# Refining a nanobody against the RelE toxin

The nanobody covers a patch of β-strands, with neighbouring loops and helical residues, on RelE, the mRNA-degrading endonuclease of the RelBE toxin-antitoxin system. This surface mixes charged side chains with leucines and aromatic rings.

Target sequence: MSEWDWELTDTARRDFDGLDEHARDRIASKLNEIVTDEWRDPPDHLEPLQGTPHQKLRVGPFRLGCRTDRTEHVLYVLRIRKRGGDAYRSDDD

Starting nanobody: EVQLVESGGGLVQPGGSLTLSCAASGSLDELLVQAWYRQAPGKKRELVAEIPDSGYTFYMDSVKGRFTISRDNAKNSVYLQMNSLRAEDTAVYYCAAGENEDWFIHYTHWGQGTLVTVSS

Predicted structure:
Amino acid sequence: MSEWDWELTDTARRDFDGLDEHARDRIASKLNEIVTDEWRDPPDHLEPLQGTPHQKLRVGPFRLGCRTDRTEHVLYVLRIRKRGGDAYRSDDD
Amino acid sequence: EVQLVESGGGLVQPGGSLTLSCAASGSLDELLVQAWYRQAPGKKRELVAEIPDSGYTFYMDSVKGRFTISRDNAKNSVYLQMNSLRAEDTAVYYCAAGENEDWFIHYTHWGQGTLVTVSS
């Protein structure tokens, strides 16, 4: 039975460690939900980005840059940023 | 002005090896060279290998186990060791560099390319 895991790169770990405990718990809980989803593999939870091989995952006010490996069954988190400073009500969703 | 300079391409027999190098030149504060792409004649450019962090590498399936990407952050340089070369690896190889973005890596600079020909 194929199980997925998630991992933080060195950059994403630094981002993650800079968050408060509530934010870290929320992000980890969402990642755990995604990798344990019986019906959809992690790539199906992610939004493709044009012009890059990476995908986006939204967790509340946070955005995660991601990449999946279907062979190793790992969701890699490449970085974590709060959606801040953008006050134009942009449709960045 | 920043330029990416690839080197190491050439003609090699099947089963042979080559090492490609790419260095950024010019005056920029933070330009990271992080990927290799290739384009075979008549085909779209495709990602070969990516190294967004020094401890993590990603490869297209057809080169896994044969190619190794590495990066020297102090020199802002990226290398591609290509082993067990096959005819289908024949292509112009491009290095790509990106600036750090808020939440993803966006490749904004590209080299002129170096030709790799694998033929008997």

Every structure and every effect on binding described here is computed, not measured. Residues are numbered sequentially along each chain, not by an antibody scheme. All substitutions are in the nanobody's binding loops, CDR1 to CDR3, and each mutant is built on and compared with the current lead, the best design so far.

## 1. Ile105Leu

Problem: Ile105 in CDR3 only grazes target Thr52. What does Ile105Leu do?

Solution: Predicted binding is stronger, and the mutant becomes the current lead. Leu105 rests against target Leu49. Moving the side chain's branch away from the backbone probably helps it reach this hydrophobic neighbour.

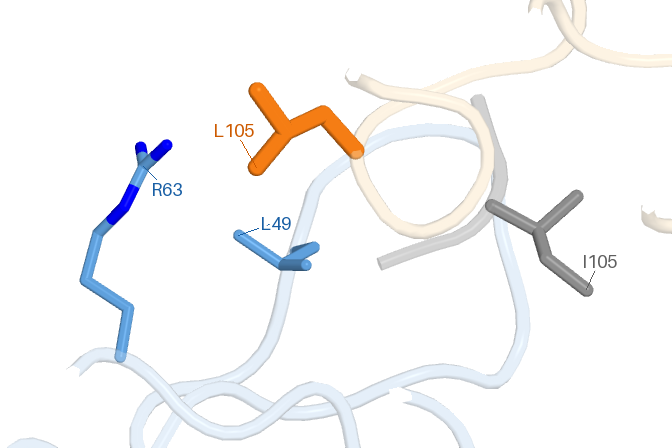
Ile105Leu near target Leu49 and Arg63, with the old binder laid onto the new pose, the old side chain gray, the new one orange and target residues blue. Dashes in these pictures mark polar contacts in a single prediction; the text goes by what most predictions agree on, which may be fewer bonds.

## 2. Phe58Val + Glu101Asp + His106Val

Problem: Phe58 in CDR2 lies against target Arg67, Tyr76 and Leu78. In CDR3, Glu101 meets target Arg81 through packing and a backbone hydrogen bond, while His106 brushes target Thr52. How does Phe58Val + Glu101Asp + His106Val fare?

Solution: Predicted affinity is far lower, so the lead stays. No reliable pose emerges. All three side chains shrink, which may cost packing, but none can be blamed individually.

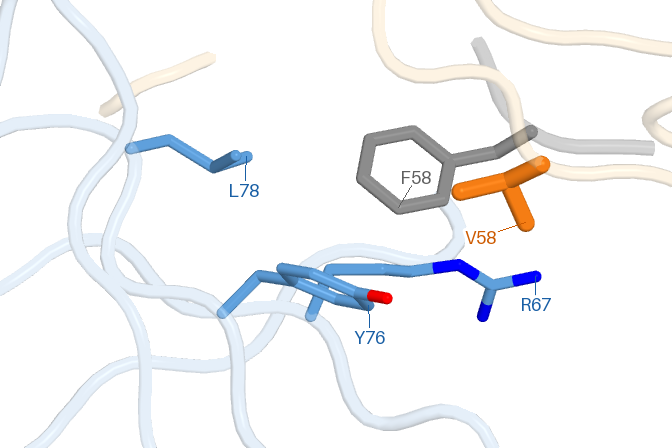
Phe58Val with target Arg67, Tyr76 and Leu78.

## 3. Ser54Asn

Problem: Ser54 in CDR2 has no consistent contact with the target. Does Ser54Asn matter?

Solution: It is predicted to impair binding severely and is dropped. The mutant's placement is uncertain, and the contacts do not explain the loss.

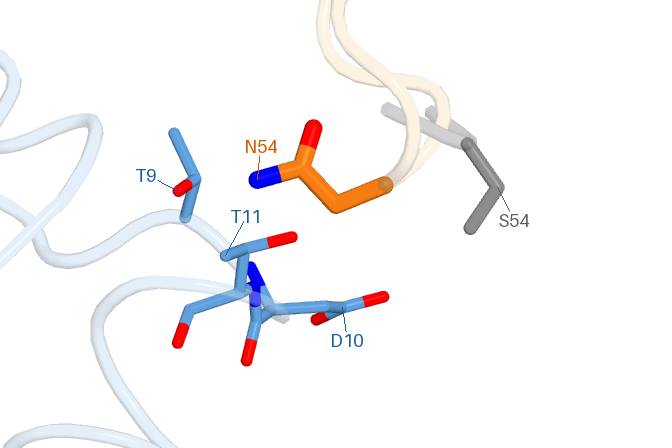
Ser54Asn with target Thr9, Asp10 and Thr11.

## 4. Pro52Phe

Problem: Pro52 in CDR2 makes only glancing contact with target Leu78. What follows from Pro52Phe?

Solution: Predicted binding is weaker, and proline stays. There is no dependable pose to inspect, though the large ring may fit poorly among this lead's surrounding residues.

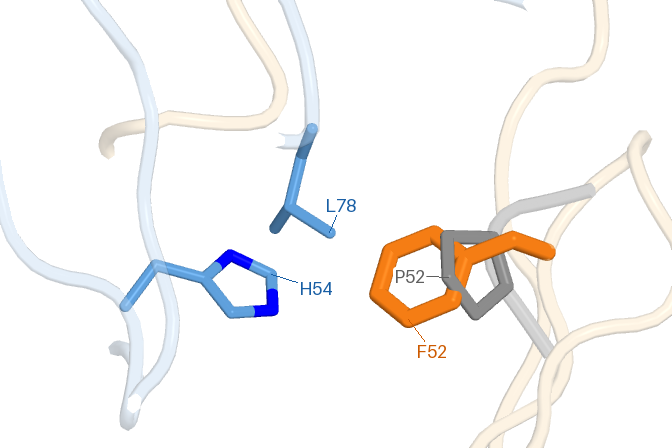
Pro52Phe with target His54 and Leu78.

## 5. Asn100Asp

Problem: Asn100 in CDR3 hydrogen-bonds to target Arg79 through both backbone and side chain. What is the effect of Asn100Asp?

Solution: The substitution is predicted to be about neutral and is not kept. Asp100 retains the backbone bond and forms a salt bridge with the same arginine. The cost of stripping water from the charges may offset their attraction.

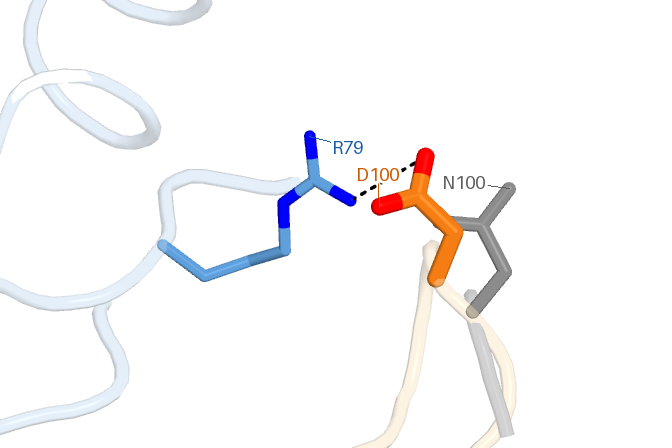
Asn100Asp with target Arg79.

## 6. Pro52His

Problem: The lead still has Pro52, just within reach of target Leu78. How does Pro52His compare?

Solution: Predicted affinity is lower, leaving the lead unchanged. The binding geometry is unresolved. As with phenylalanine, an aromatic ring may be awkward in the loop's present setting.

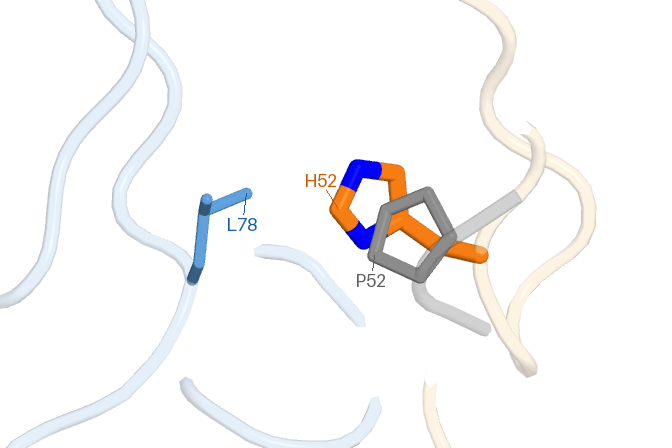
Pro52His with target Leu78.

## 7. Asn100Tyr + His106Asp + Tyr107Arg

Problem: In CDR3, Asn100 bonds to target Arg79, His106 skims target Thr52, and Tyr107 lightly touches target Thr52 and His54. What happens with Asn100Tyr + His106Asp + Tyr107Arg?

Solution: The combination is predicted to be strongly deleterious and is discarded. It yields no trustworthy pose. A lost side-chain hydrogen bond or the two new charges could contribute, but their effects cannot be separated.

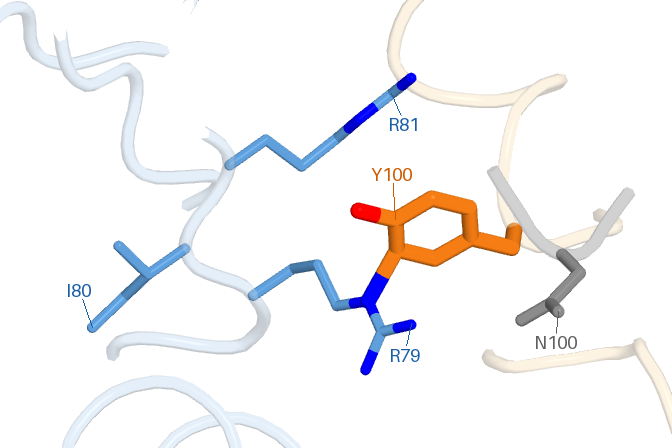
Asn100Tyr with target Arg79, Ile80 and Arg81.

## 8. Phe58Val + Trp103Asp + Phe104Ser

Problem: Phe58 covers target Arg67, Tyr76 and Leu78. In CDR3, Trp103 lies on target His54 and Leu78, while Phe104 contacts target Gly65 and Arg79 and bonds through its backbone to target His54. What does Phe58Val + Trp103Asp + Phe104Ser do?

Solution: Predicted binding is much weaker, and the lead stands. The mutant cannot be placed with confidence. Removing three aromatic side chains together plausibly sacrifices too much buried surface.

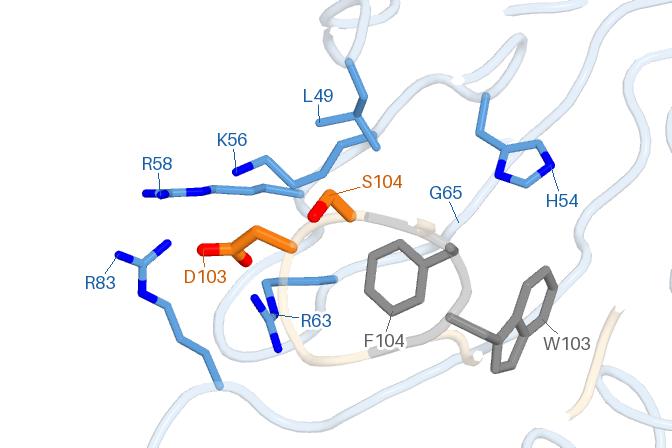
Trp103Asp + Phe104Ser laid onto the earlier design's pose, with target residues including Leu49, His54 and Gly65.

## 9. Gly98Ile

Problem: Gly98 in CDR3 has no lasting target contact. What comes of Gly98Ile?

Solution: It is predicted to improve binding and is carried forward. Ile98 only brushes target Thr52 and His54, but the pose shifts. Binder Leu32 now meets target Thr11, binder Pro52 meets target Thr9, and binder Asp53 forms a salt bridge with target Arg14.

The binder loses hydrogen bonds from Asp53 to target Thr9 and from Tyr56 to target Glu7, along with Phe58's packing against target Leu78. The benefit therefore seems indirect, arising from how the nanobody sits.

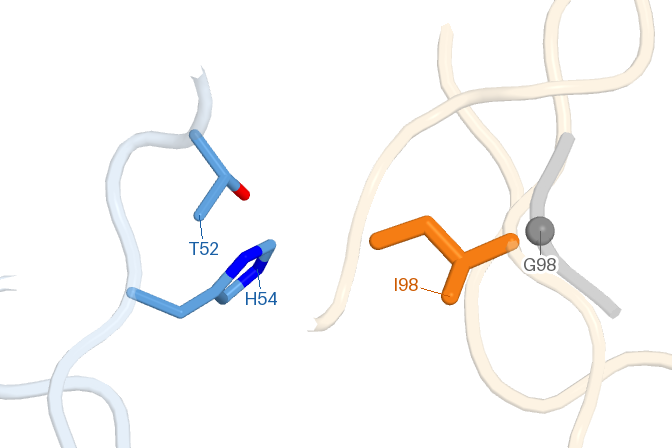
Gly98Ile with target Thr52 and His54.

## 10. Ser54Met

Problem: Ser54 now nestles against target Asp10, hydrogen-bonding to its backbone and side chain. How does Ser54Met fare?

Solution: Predicted affinity is lower, so serine remains. Met54 finds no steady partner, and the binder loses Pro52's contact with target Thr9 and Asp53's salt bridge to target Arg14. Long and lacking a hydroxyl, methionine probably suits this polar spot poorly.

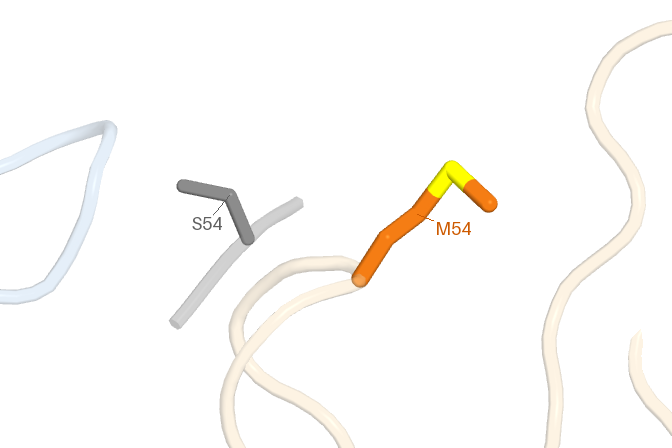
Ser54Met with the old binder laid onto the new pose and no target residue close enough to draw.

## 11. Phe58Arg

Problem: Phe58 sits against target Arg67, Asp69 and Tyr76. What is the result of Phe58Arg?

Solution: Predicted binding is far weaker, and the mutant is set aside. Arg58 makes only faint contact with target Pro53, Arg67 and Thr68. Lost nonpolar packing and repulsion from target Arg67 are likely causes, and no salt bridge to target Asp69 appears in compensation.

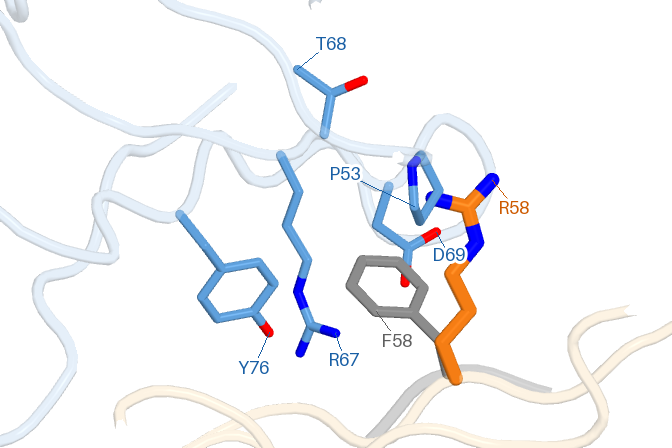
Phe58Arg with target Pro53, Arg67, Thr68, Asp69 and Tyr76.

## 12. Tyr56Gly

Problem: Tyr56 in CDR2 contacts target Thr9, Arg67, Tyr76 and Leu78. What does Tyr56Gly change?

Solution: The substitution is predicted to be deleterious and is not retained. Gly56 scarcely reaches target Tyr76. Removing the ring probably leaves this surface uncovered and may also loosen the loop.

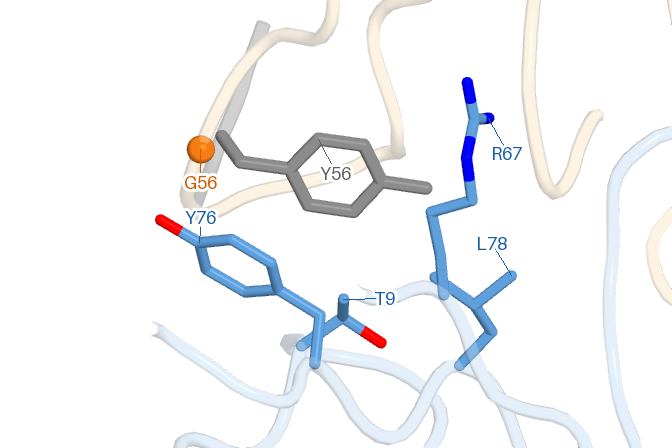
Tyr56Gly with target Thr9, Arg67, Tyr76 and Leu78.

## 13. Ser54Asn

Problem: With Ser54 hydrogen-bonded to target Asp10 in the current lead, how does Ser54Asn behave?

Solution: It is predicted to impair binding, and serine stays. Asn54 leans on target Thr9 and lacks the bonds to target Asp10. Binder Pro52 trades target Thr9 for Leu78, which binder Tyr56 no longer covers. Every replacement tried here is larger than serine, suggesting that size matters as well as polarity.

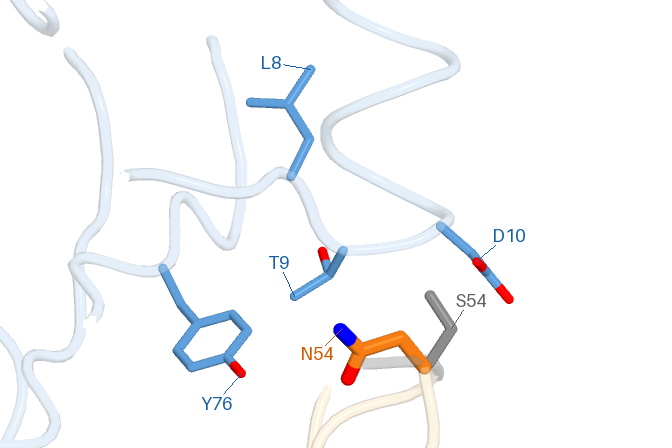
Ser54Asn with target Leu8, Thr9, Asp10 and Tyr76.

## 14. Pro52Asn

Problem: Pro52 rests on target Thr9 in the current lead. What happens with Pro52Asn?

Solution: Predicted affinity is higher, making this the new lead. Asn52 keeps that contact, and binder Asp53 regains its hydrogen bond to target Thr9 while losing its salt bridge to target Arg14. Binder Ser54 and Tyr56 lose packing against target Asp10 and Leu78, respectively. These mixed changes do not clearly explain the gain, though replacing proline may let the backbone adjust.

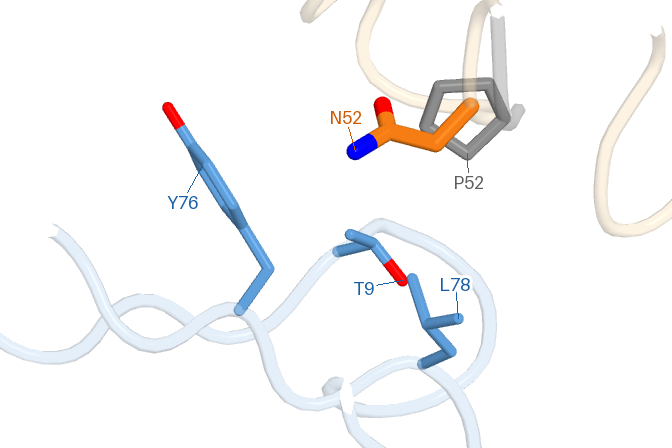
Pro52Asn with target Thr9, Tyr76 and Leu78.

## 15. Val33Ile + Asn52Phe + Phe58Val

Problem: Val33 in CDR1 grazes target His54 and Leu78, Asn52 contacts target Thr9, and Phe58 lies on target Arg67, Asp69 and Tyr76. How does Val33Ile + Asn52Phe + Phe58Val fare?

Solution: Predicted binding is stronger, and all three substitutions are kept. Ile33 packs against target His54 and Leu78, Phe52 spans target Thr9, Arg67, Tyr76 and Leu78, and Val58 keeps its predecessor's partners. Binder Tyr56 gains packing and a hydrogen bond with target Glu7, and framework Lys64 forms a salt bridge with target Asp69. Hydrogen bonds from binder Asp53 to target Thr9 and binder Ser54 to target Asp10 disappear.

Phe52 alone lowers predicted affinity in an earlier lead, and Val58 appears in two rejected combinations. Perhaps the smaller residue at 58 makes room for the ring at 52, or the shifted pose accommodates it. No mutant isolates the cause.

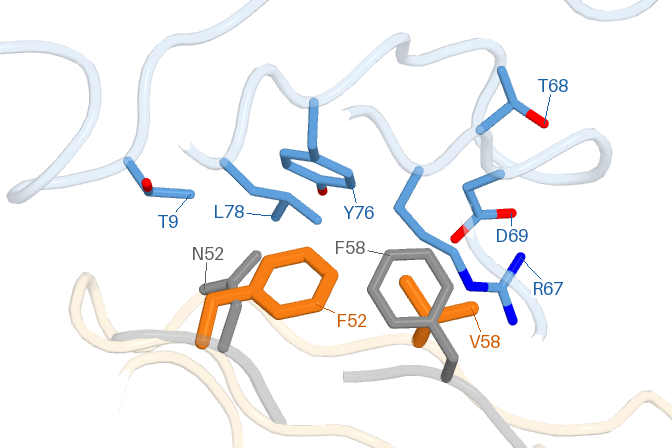
Asn52Phe + Phe58Val with target Thr9, Arg67, Thr68, Asp69, Tyr76 and Leu78.

## 16. Asn100Asp + His106Val + Tyr107Phe

Problem: The backbone of Asn100 bonds to target Arg79 and Arg81. His106 hydrogen-bonds to the backbone of target Gln50 and contacts target Thr52, while Tyr107 lies against target His54. What does Asn100Asp + His106Val + Tyr107Phe do?

Solution: Predicted affinity is lower, and the lead is unchanged. Asp100 keeps only the bond to target Arg79, Val106 keeps only target Thr52, and Phe107 meets target Pro53 and His54. At target Arg79, binder Trp103 exchanges a backbone hydrogen bond for packing, and binder Leu105 loses its packing. A thinner hydrogen-bond network probably contributes, though no single substitution can be blamed.

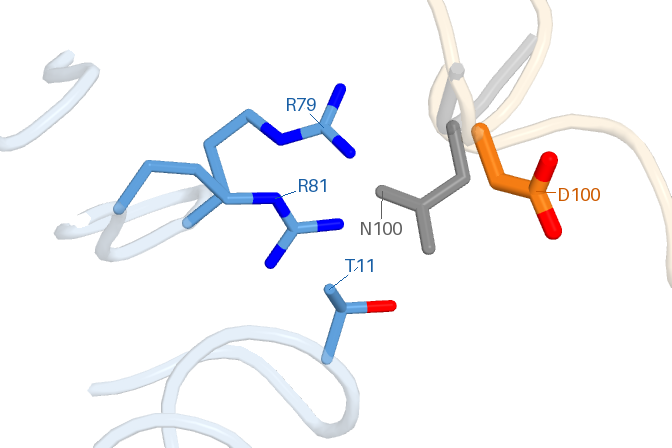
Asn100Asp with target Thr11, Arg79 and Arg81.

## The final design and what the predictions favor

Mutant 15 is the best overall, carrying Val33Ile + Pro52Phe + Phe58Val + Gly98Ile + Ile105Leu relative to the start. Its predicted binding is far stronger than the starting design's, and its interface is modelled with confidence.

Final sequence: EVQLVESGGGLVQPGGSLTLSCAASGSLDELLIQAWYRQAPGKKRELVAEIFDSGYTVYMDSVKGRFTISRDNAKNSVYLQMNSLRAEDTAVYYCAAIENEDWFLHYTHWGQGTLVTVSS

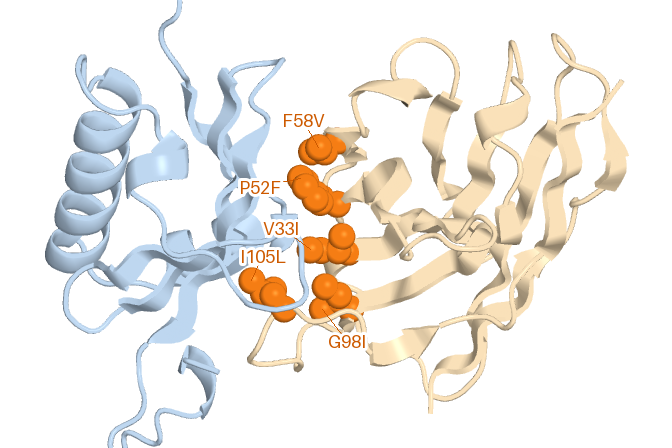
The final complex, with the target pale blue, the binder pale orange and side chains that differ from the start as orange spheres.

The predictions favor nonpolar and aromatic cover over the target's strands around Arg67, Tyr76 and Leu78, supplied jointly by binder Ile33, Phe52, Tyr56 and Val58. Complementary charges surround this patch: binder Glu30, Glu50 and Lys64 pair with target Arg14, Arg67 and Asp69, respectively, although none is tested by substitution. Beside target Thr9 to Thr11, short polar side chains appear to suit, with binder Asp53 making hydrogen bonds and serine preferred at 54.

In CDR3, the predictions favor isoleucine over glycine at 98 and leucine at 105, where it contacts target Leu49, His54, Gly65 and Arg79. The backbones of binder Asn100, Asp102 and Trp103 hold target Arg79, and binder His106 bonds to the backbone of target Gln50.

They disfavor arginine at binder position 58, glycine at 56, larger residues at 54, and combinations that strip CDR3 of aromatic rings or hydrogen bonds. A ring at 52 is favored only in some surroundings, so it is best judged together with its neighbours.